Changing a nanobody against a DUF2007 protein, residue by residue

A tryptophan on a beta strand is the most distinctive residue of this site on a DUF2007 domain-containing protein from unclassified Bacteroidota. The binder is a nanobody, numbered sequentially along its chain rather than by an antibody scheme. All structures and shifts in binding described here are computational predictions, not experimental observations.

Target sequence: MEHNWTKVFTTTNPIEAEIILSMLHEHDIEAVEMNKRDSSYLAFGTVEVYCPAEKAITALHLINNNDLI

Starting nanobody: QVQLVESGGGLVQPGGSLRLSCAASGSISNILLVGWYRQAPGEQRESVASMPRLGYKFYADSVKGRFTISRDNAKNTVALQMNSLKPEDTAVYYCHALLDEDDEPAEYWGQGTQVTVSS

The two are predicted to dock like this:
């Protein structure tokens, strides 16, 4: 039984992360974000989006065909 | 570490209702998502309902309109209201939490509570 959460998107732009998260949610994919921005010295760091491993391929297809970013 | 404890399971007739509760203890400040899974004998564990940090609710198609997930952050509890129960809902129900631990997602599971719906 797979319970792993897999990173499907990384960005330094939190607006992009919010758009991706909302799109995945609209497609009934449980997605969460992890904000790693407090470690950035010259930039604000990254925001990462994770989803269940079983949905990762679908999530990547949706992300790769997304016109919003 | 986080510990999750379920309660509220039991035996109920078809058409009845149960309310499951999950109490979380320990270091819970970085919860990313909470939810409920279930597993019937001989079946894979499946997601029933979940709630990312922002309160968006997800439901399996088989329970939409009948089950409602909610949480009380002040009491660190998550609930699953199960209405119009069917024999097919018979399973062990597990509380689930996803946490940000040292910049990695970490999953925590309760020990489960049995729900039996019998005619």
């Amino acid at each position: 039984m797979e319970h792993n959460w897999t990173k499907v998107f990384t960005t330094t732009n939190p607006i992009e992360a919010e758009i991706i998260l909302s799109m995945l949610h609209e497609h009934d994919i449980e997605a969460v974000e992890m904000n790693k921005r407090d470690s950035s010295y010259l930039a604000f760091g990254t925001v990462e989006v994770y989803c269940p491993a079983e949905k990762a391929i679908t999530a990547l297809h949706l992300i790769n065909n997304n016109d919003l970013i | 570490q986080v510990q999750l404890v379920e309660s509220g399971g039991g035996l109920v007739q078809p058409g009845g209702s149960l309310r499951l509760s999950c109490a979380a203890s320990g270091s819970i400040s970085n919860i990313l998502l909470v939810g409920w899974y279930r597993q019937a004998p001989g079946e894979q564990r499946e997601s029933v309902a979940s709630m990312p940090r922002l309160g968006y609710k997800f439901y399996a198609d088989s329970v939409k309109g009948r089950f409602t997930i909610s949480r009380d952050n002040a009491k660190n509890t998550v609930a699953l209201q199960m209405n119009s129960l069917k024999p097919e809902d018979t399973a062990v129900y597990y509380c689930h939490a996803l946490l940000d631990e040292d910049d990695e997602p970490a999953e925590y599971w309760g020990q489960g509570t049995q729900v039996t719906v019998s005619s």

The target's Trp5 forms a largely hydrophobic patch with Val32, Met34 and Tyr50. The nanobody covers it with Leu32 and Leu33 from its first binding loop, CDR1, and Leu98 and Pro105 from CDR3. CDR2 faces a more polar stretch, around the target's His25, Asp28 and Glu30. Each mutant is built on and compared with the current lead, initially the starting nanobody.

The first mutant combines Leu32Gly, Phe58Val, Tyr59Gly and Glu104Asp, and predicted affinity falls steeply. No reliable bound arrangement emerges, so only the old contacts can be read. Leu32 lay against the target's Val32 and Met34, and Phe58 in CDR2 against His25, Asp28, Ile29 and Glu30, while the other two residues only grazed the surface. Lost packing and the flexibility of two new glycines are plausible causes, but no single change can be blamed.

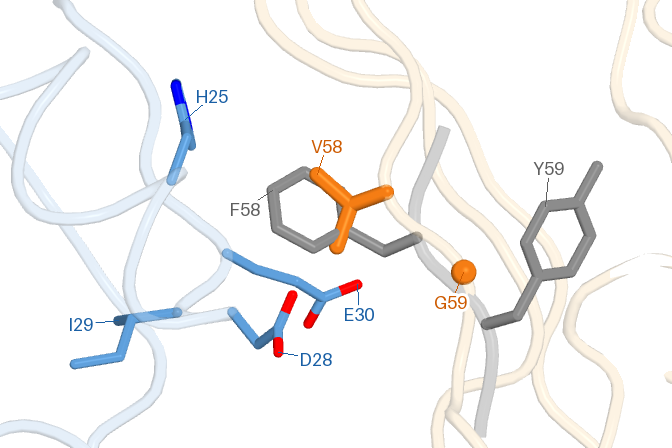
Phe58Val and Tyr59Gly, with old side chains in gray, new ones in orange and the target's His25, Asp28, Ile29 and Glu30 in blue. In every panel, a dashed line is a polar contact in that particular model; some don't hold up in repeat predictions, and the text doesn't count them.

With Tyr56Thr in CDR2, computed binding goes up. Threonine rests against His25 on the target's helix, as tyrosine did, and the nanobody's framework Tyr37 gains a hydrogen bond to the target's His3. A compact polar side chain seems sufficient beside His25 and may let the nanobody settle differently. This mutant becomes the current lead.

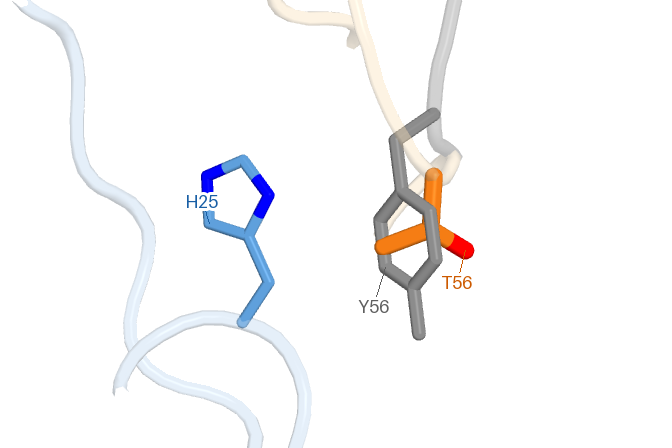
Tyr56Thr beside the target's His25.

Phe58Thr leaves predicted affinity about level. Threonine still touches the target's His25 and Asp28 but no longer lies against Ile29 or Glu30. Meanwhile Glu30 gains hydrogen bonds from the nanobody's Tyr37 and Ser47 and loses one from Ser50. The new polar contacts may offset the missing ring. The change is not kept.

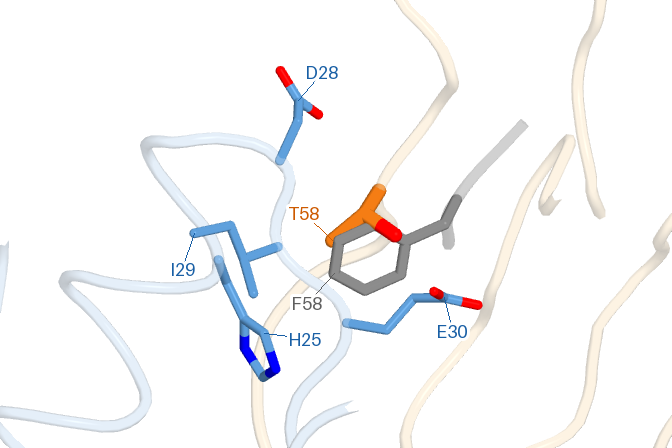
Phe58Thr with the target's His25, Asp28, Ile29 and Glu30.

The CDR1 mutant Leu32Asp is predicted to bind worse. Leucine touched both Val32 and Met34 of the target, whereas aspartate reaches only Met34. Putting a carboxylate against nonpolar side chains probably costs favorable interactions with water, and a new salt bridge from the nanobody's Asp100 to the target's Lys36 does not rescue the mutant.

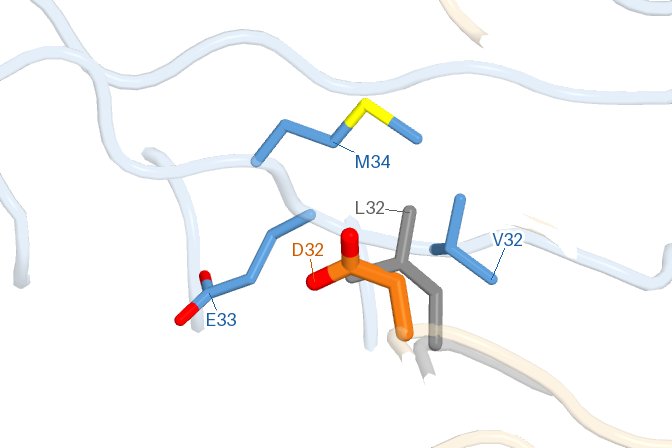
Leu32Asp near the target's Val32, Glu33 and Met34.

For Phe58Arg, computed binding is essentially unchanged. Arginine stays against the target's His25 and forms a salt bridge with Glu30, but gives up packing with Asp28 and Ile29. A positive charge suits this acidic stretch, yet surface salt bridges often add little because both partners are already well hydrated. The current lead keeps phenylalanine.

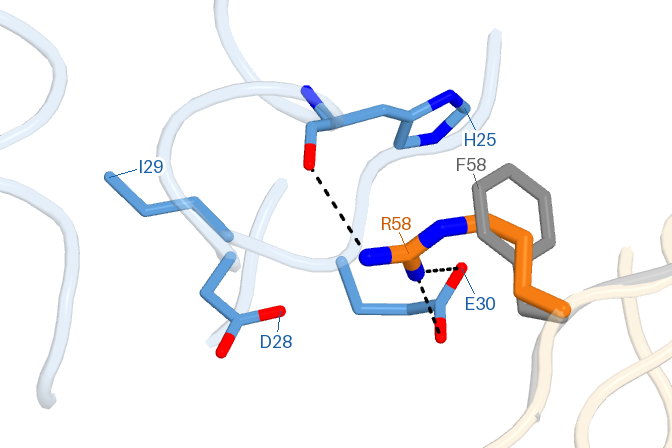
Phe58Arg with the target's His25, Asp28, Ile29 and Glu30, the old binder superimposed on the new pose.

Leu33Val shortens a CDR1 side chain by one carbon, and predicted affinity falls sharply. Leucine spanned the target's Trp5 and Val32, but valine reaches only Trp5. Its neighbor Leu32 also loses contact with the target's Val32 and Met34, which suggests that this small deletion unseats more of the loop than the one residue.

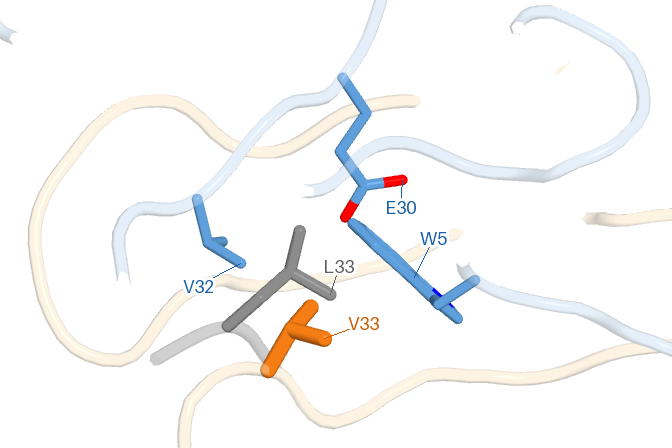
Leu33Val beside the target's Trp5, Glu30 and Val32.

With Glu107Asn in CDR3, predicted affinity rises. Asparagine preserves glutamate's hydrogen bonds to the target's Trp5 and the backbone of His3, though it no longer packs against those residues. Elsewhere, the nanobody's Leu54 comes into contact with the target's His25. A neutral amide may supply the same bonds without the cost of partly burying a charge. The current lead now carries Tyr56Thr and Glu107Asn.

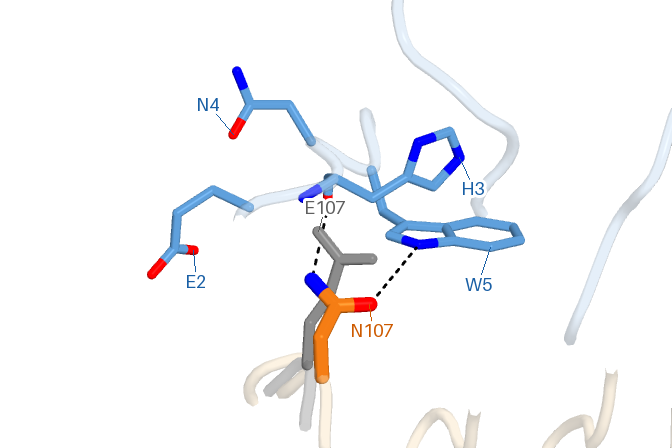
Glu107Asn with the target's Glu2, His3, Asn4 and Trp5.

Leu33Ile makes computed binding go down. Isoleucine touches the target's Trp5 and Val32 just as leucine did, so its own contacts do not explain the drop. However, the nanobody's Pro105 parts from Trp5, and its Leu54 from His25. Branching closer to the backbone may shift the fit in this particular design, and the change is dropped.

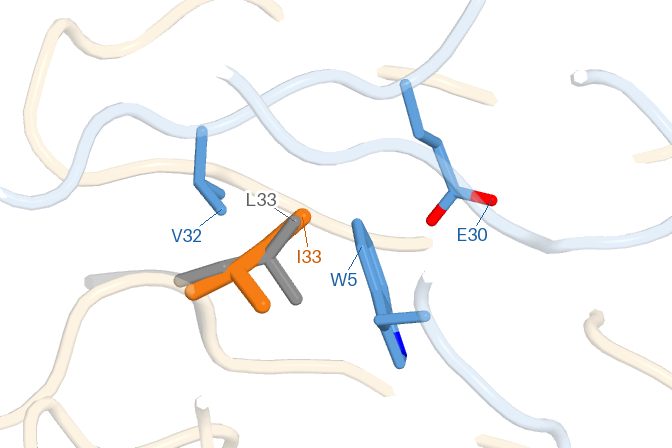
Leu33Ile beside the target's Trp5, Glu30 and Val32.

A mutant carrying Leu32Trp, Ser50Gly, Pro52Phe and Pro105Met is predicted to bind far worse. It cannot be placed on the target with confidence. Leu32 and Pro105 had covered much of the hydrophobic patch, Ser50 had bonded to the target's Glu30, and Pro52 had touched His25. Added bulk, a missing hydroxyl and the loss of two loop-stiffening prolines could all contribute.

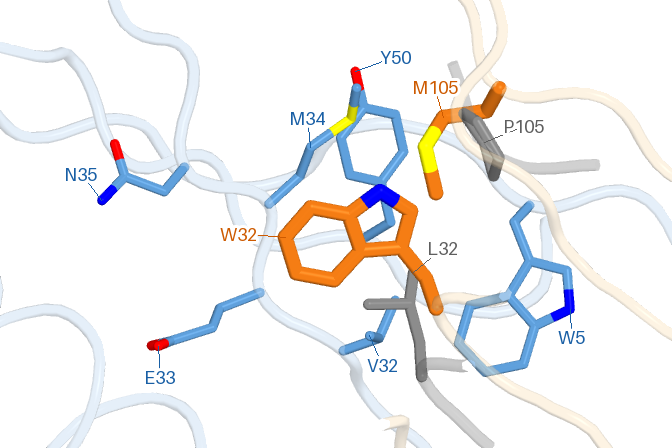
Pro105Met and Leu32Trp with target residues including Trp5, Val32, Met34 and Tyr50.

After Phe58Ile, predicted affinity holds steady. Isoleucine keeps the contacts with the target's His25, Asp28 and Glu30 but loses Ile29. The nanobody's Ser47 gains a hydrogen bond to Glu30, while Thr56 loses one that it makes to His25 in the current lead. Position 58 apparently does not need an aromatic ring, though this change is not adopted.

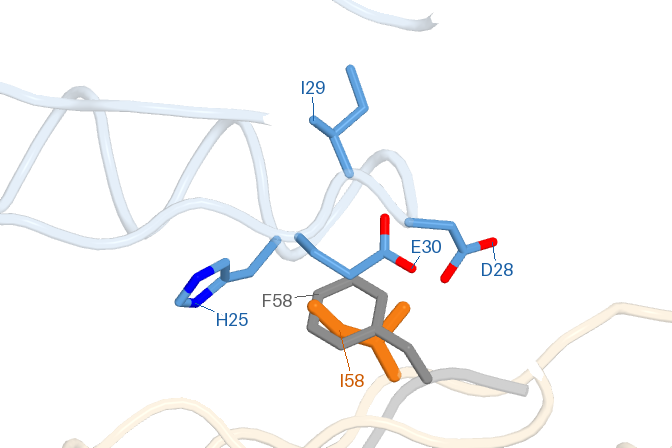
Phe58Ile with the target's His25, Asp28, Ile29 and Glu30.

Together, Ile31Met, Thr56Tyr, Phe58Ile and Leu99Val leave computed binding about where it was. Positions 31 and 99 have no persistent target contact before or after. The restored tyrosine lies against the target's Ser22 and His25 without threonine's hydrogen bond, and Ile58 again misses Ile29. Threonine's earlier advantage may depend on context or be masked by the accompanying changes. None of the four is kept.

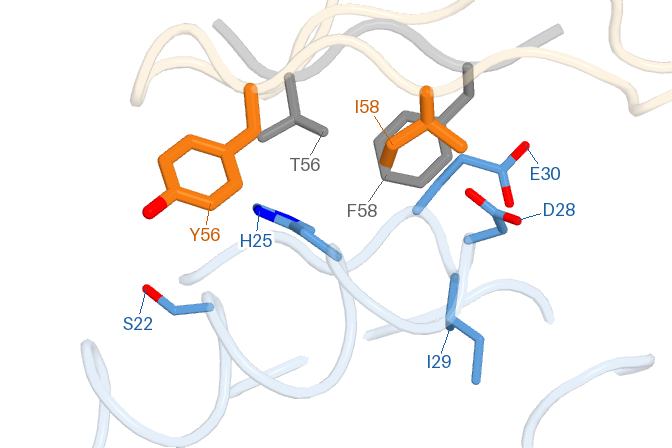
Phe58Ile and Thr56Tyr with the target's Ser22, His25, Asp28, Ile29 and Glu30.

Leu98Tyr, in CDR3, sends computed binding far down. Tyrosine meets the same target residues as leucine, Trp5 and Val32, but the nanobody's Pro105 loses its contact with Trp5. The larger ring probably crowds the space that these two CDR3 residues share on the tryptophan.

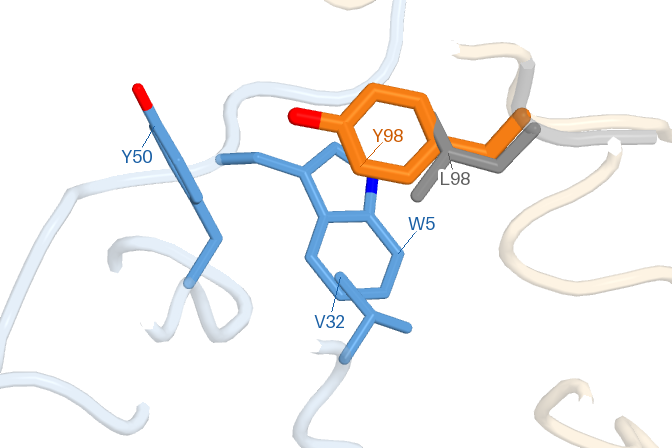
Leu98Tyr near the target's Trp5, Val32 and Tyr50.

The combination of Leu33Ile, Leu54Asn, Phe58Leu and Asp100Pro is predicted to bind better. Ile33 touches the target's Glu30 as well as Trp5 and Val32, and Leu58 keeps His25 and Glu30 while releasing Asp28 and Ile29. Asn54 and Pro100 only brush His25 and Met34, respectively, where their predecessors packed, and Thr56 loses its hydrogen bond to His25. The target's Glu30 now accepts hydrogen bonds from the nanobody's Tyr37, Ser47 and Ser50 at once.

Surrounding a carboxylate with hydroxyls is a plausible source of the gain, but the credit cannot be assigned to any one change. Notice that Leu33Ile was unfavorable alone. All four changes pass into the current lead.

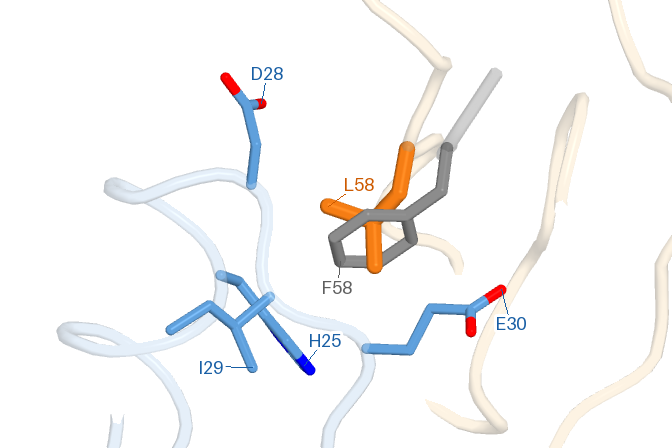
Phe58Leu with the target's His25, Asp28, Ile29 and Glu30.

With Leu98Trp, predicted affinity falls a long way. The new ring retains the target's Trp5 and Val32 and even reaches Tyr50. But the nanobody's Pro105 comes off Trp5, and its Asp103 loses both packing and a backbone hydrogen bond with the target's Lys36. As with tyrosine, extra bulk appears to displace other parts of CDR3.

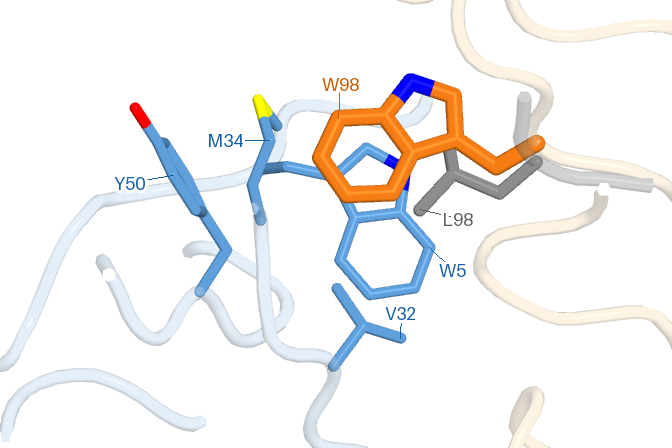
Leu98Trp among the target's Trp5, Val32, Met34 and Tyr50.

Leu98Asn is predicted to bind worse. Asparagine is close to leucine in size but polar, and it only skims the target's Trp5 and loses Val32. The nanobody's Pro100 gains contact with the target's Met34, evidently not enough to compensate. Position 98 seems to need hydrophobic character as well as moderate size.

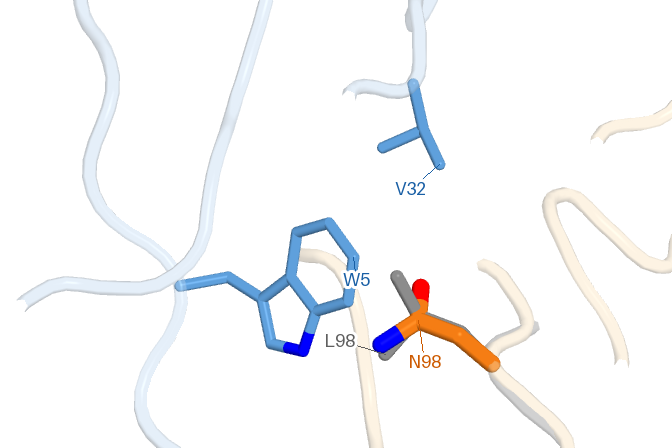
Leu98Asn beside the target's Trp5 and Val32.

When Leu98Lys, Asp103Met, Glu104Asn and Pro105Gly are made together in CDR3, computed binding goes down drastically. There is no trustworthy model of the complex. Leu98 and Pro105 had both covered the target's Trp5, Asp103 had held Lys36, and Glu104 had made only glancing contact with Met34. A charge at the hydrophobic patch and a looser loop are likely problems, although their effects cannot be separated.

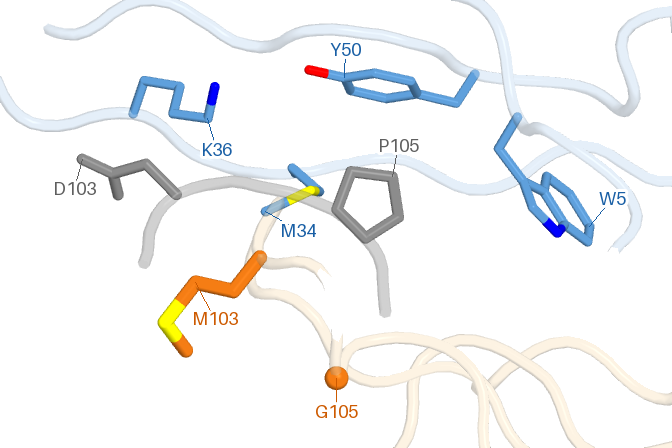
Asp103Met and Pro105Gly with the target's Trp5, Met34, Lys36 and Tyr50, the mutant superimposed on the earlier design's pose.

Ser29Ala makes no appreciable difference to predicted affinity. Neither side chain at this CDR1 position stays in contact with the target, so the hydroxyl appears dispensable for the interface. The current lead stands.

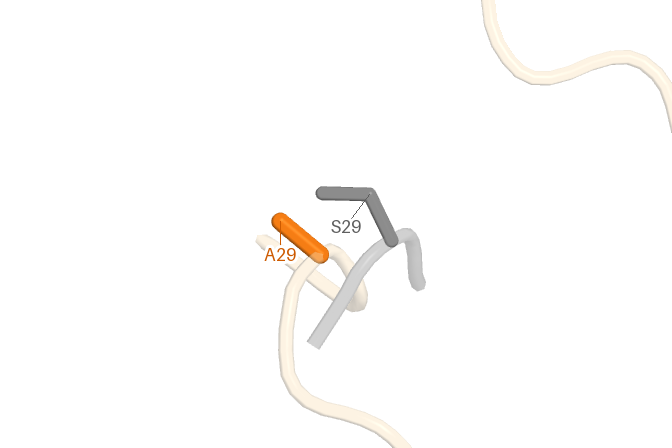
Ser29Ala, with no target residue close enough to draw.

With Ile31Met, also in CDR1, computed binding stays much the same. Neither residue engages the target consistently. Packing between the nanobody's Asp103 and the target's Lys36 lapses, as does that between Pro105 and Trp5, a caution against explaining any outcome by one lost contact. The change is not kept.

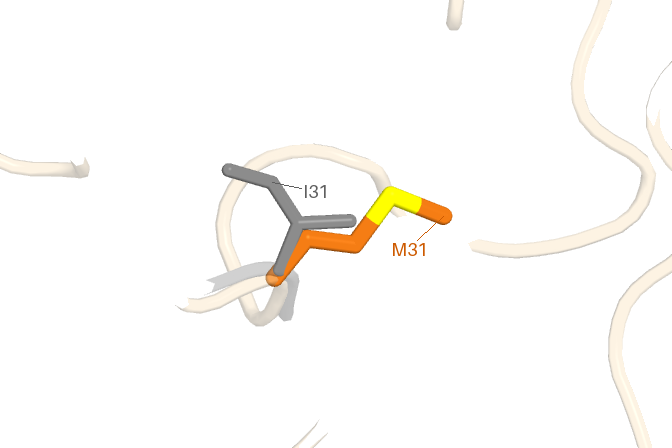
Ile31Met, with no target residue near enough to show.

The best design overall carries Leu33Ile, Leu54Asn, Tyr56Thr, Phe58Leu, Asp100Pro and Glu107Asn. It is predicted to bind far better than the starting nanobody, and its interface is modelled with confidence.

Final nanobody: QVQLVESGGGLVQPGGSLRLSCAASGSISNILIVGWYRQAPGEQRESVASMPRNGTKLYADSVKGRFTISRDNAKNTVALQMNSLKPEDTAVYYCHALLPEDDEPANYWGQGTQVTVSS

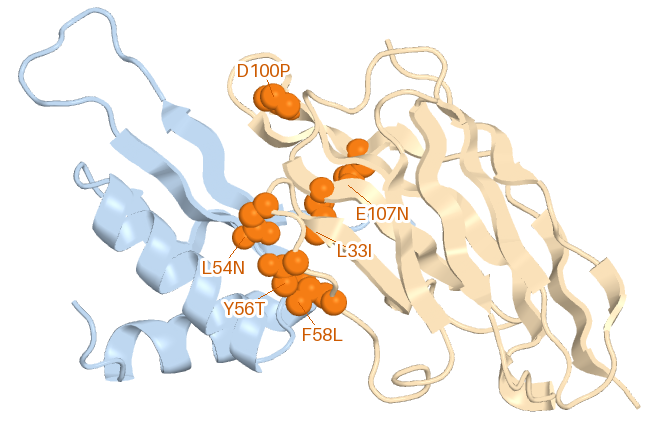
The whole final complex, with the target in pale blue, the nanobody in pale orange and side chains that differ from the start as orange spheres.

The predictions favor a binder that covers the target's Trp5, Val32 and Met34 with closely fitting nonpolar side chains. That means leucine at nanobody positions 32 and 98, and leucine at 33, or isoleucine when accompanied by the changes at 54, 58 and 100. Pro105 completes this cover and Asp103 holds the target's Lys36, though neither is tested alone. Beside the patch, neutral asparagine at 107 is favored over glutamate for hydrogen bonding to the target's Trp5 and His3 backbone.

On the polar side, the favored design surrounds the target's Glu30 with the hydroxyls of Tyr37, Ser47 and Ser50, and meets His25 with Pro52, Thr56 and Leu58. Nanobody position 58 tolerates varied chemistry, while the changes tried at 29 and 31 matter little. The predictions argue against aspartate at 32, shortening 33 to valine, aromatic or polar residues at 98, and replacing several contact residues at once in ways that introduce glycine or disturb the hydrophobic cover.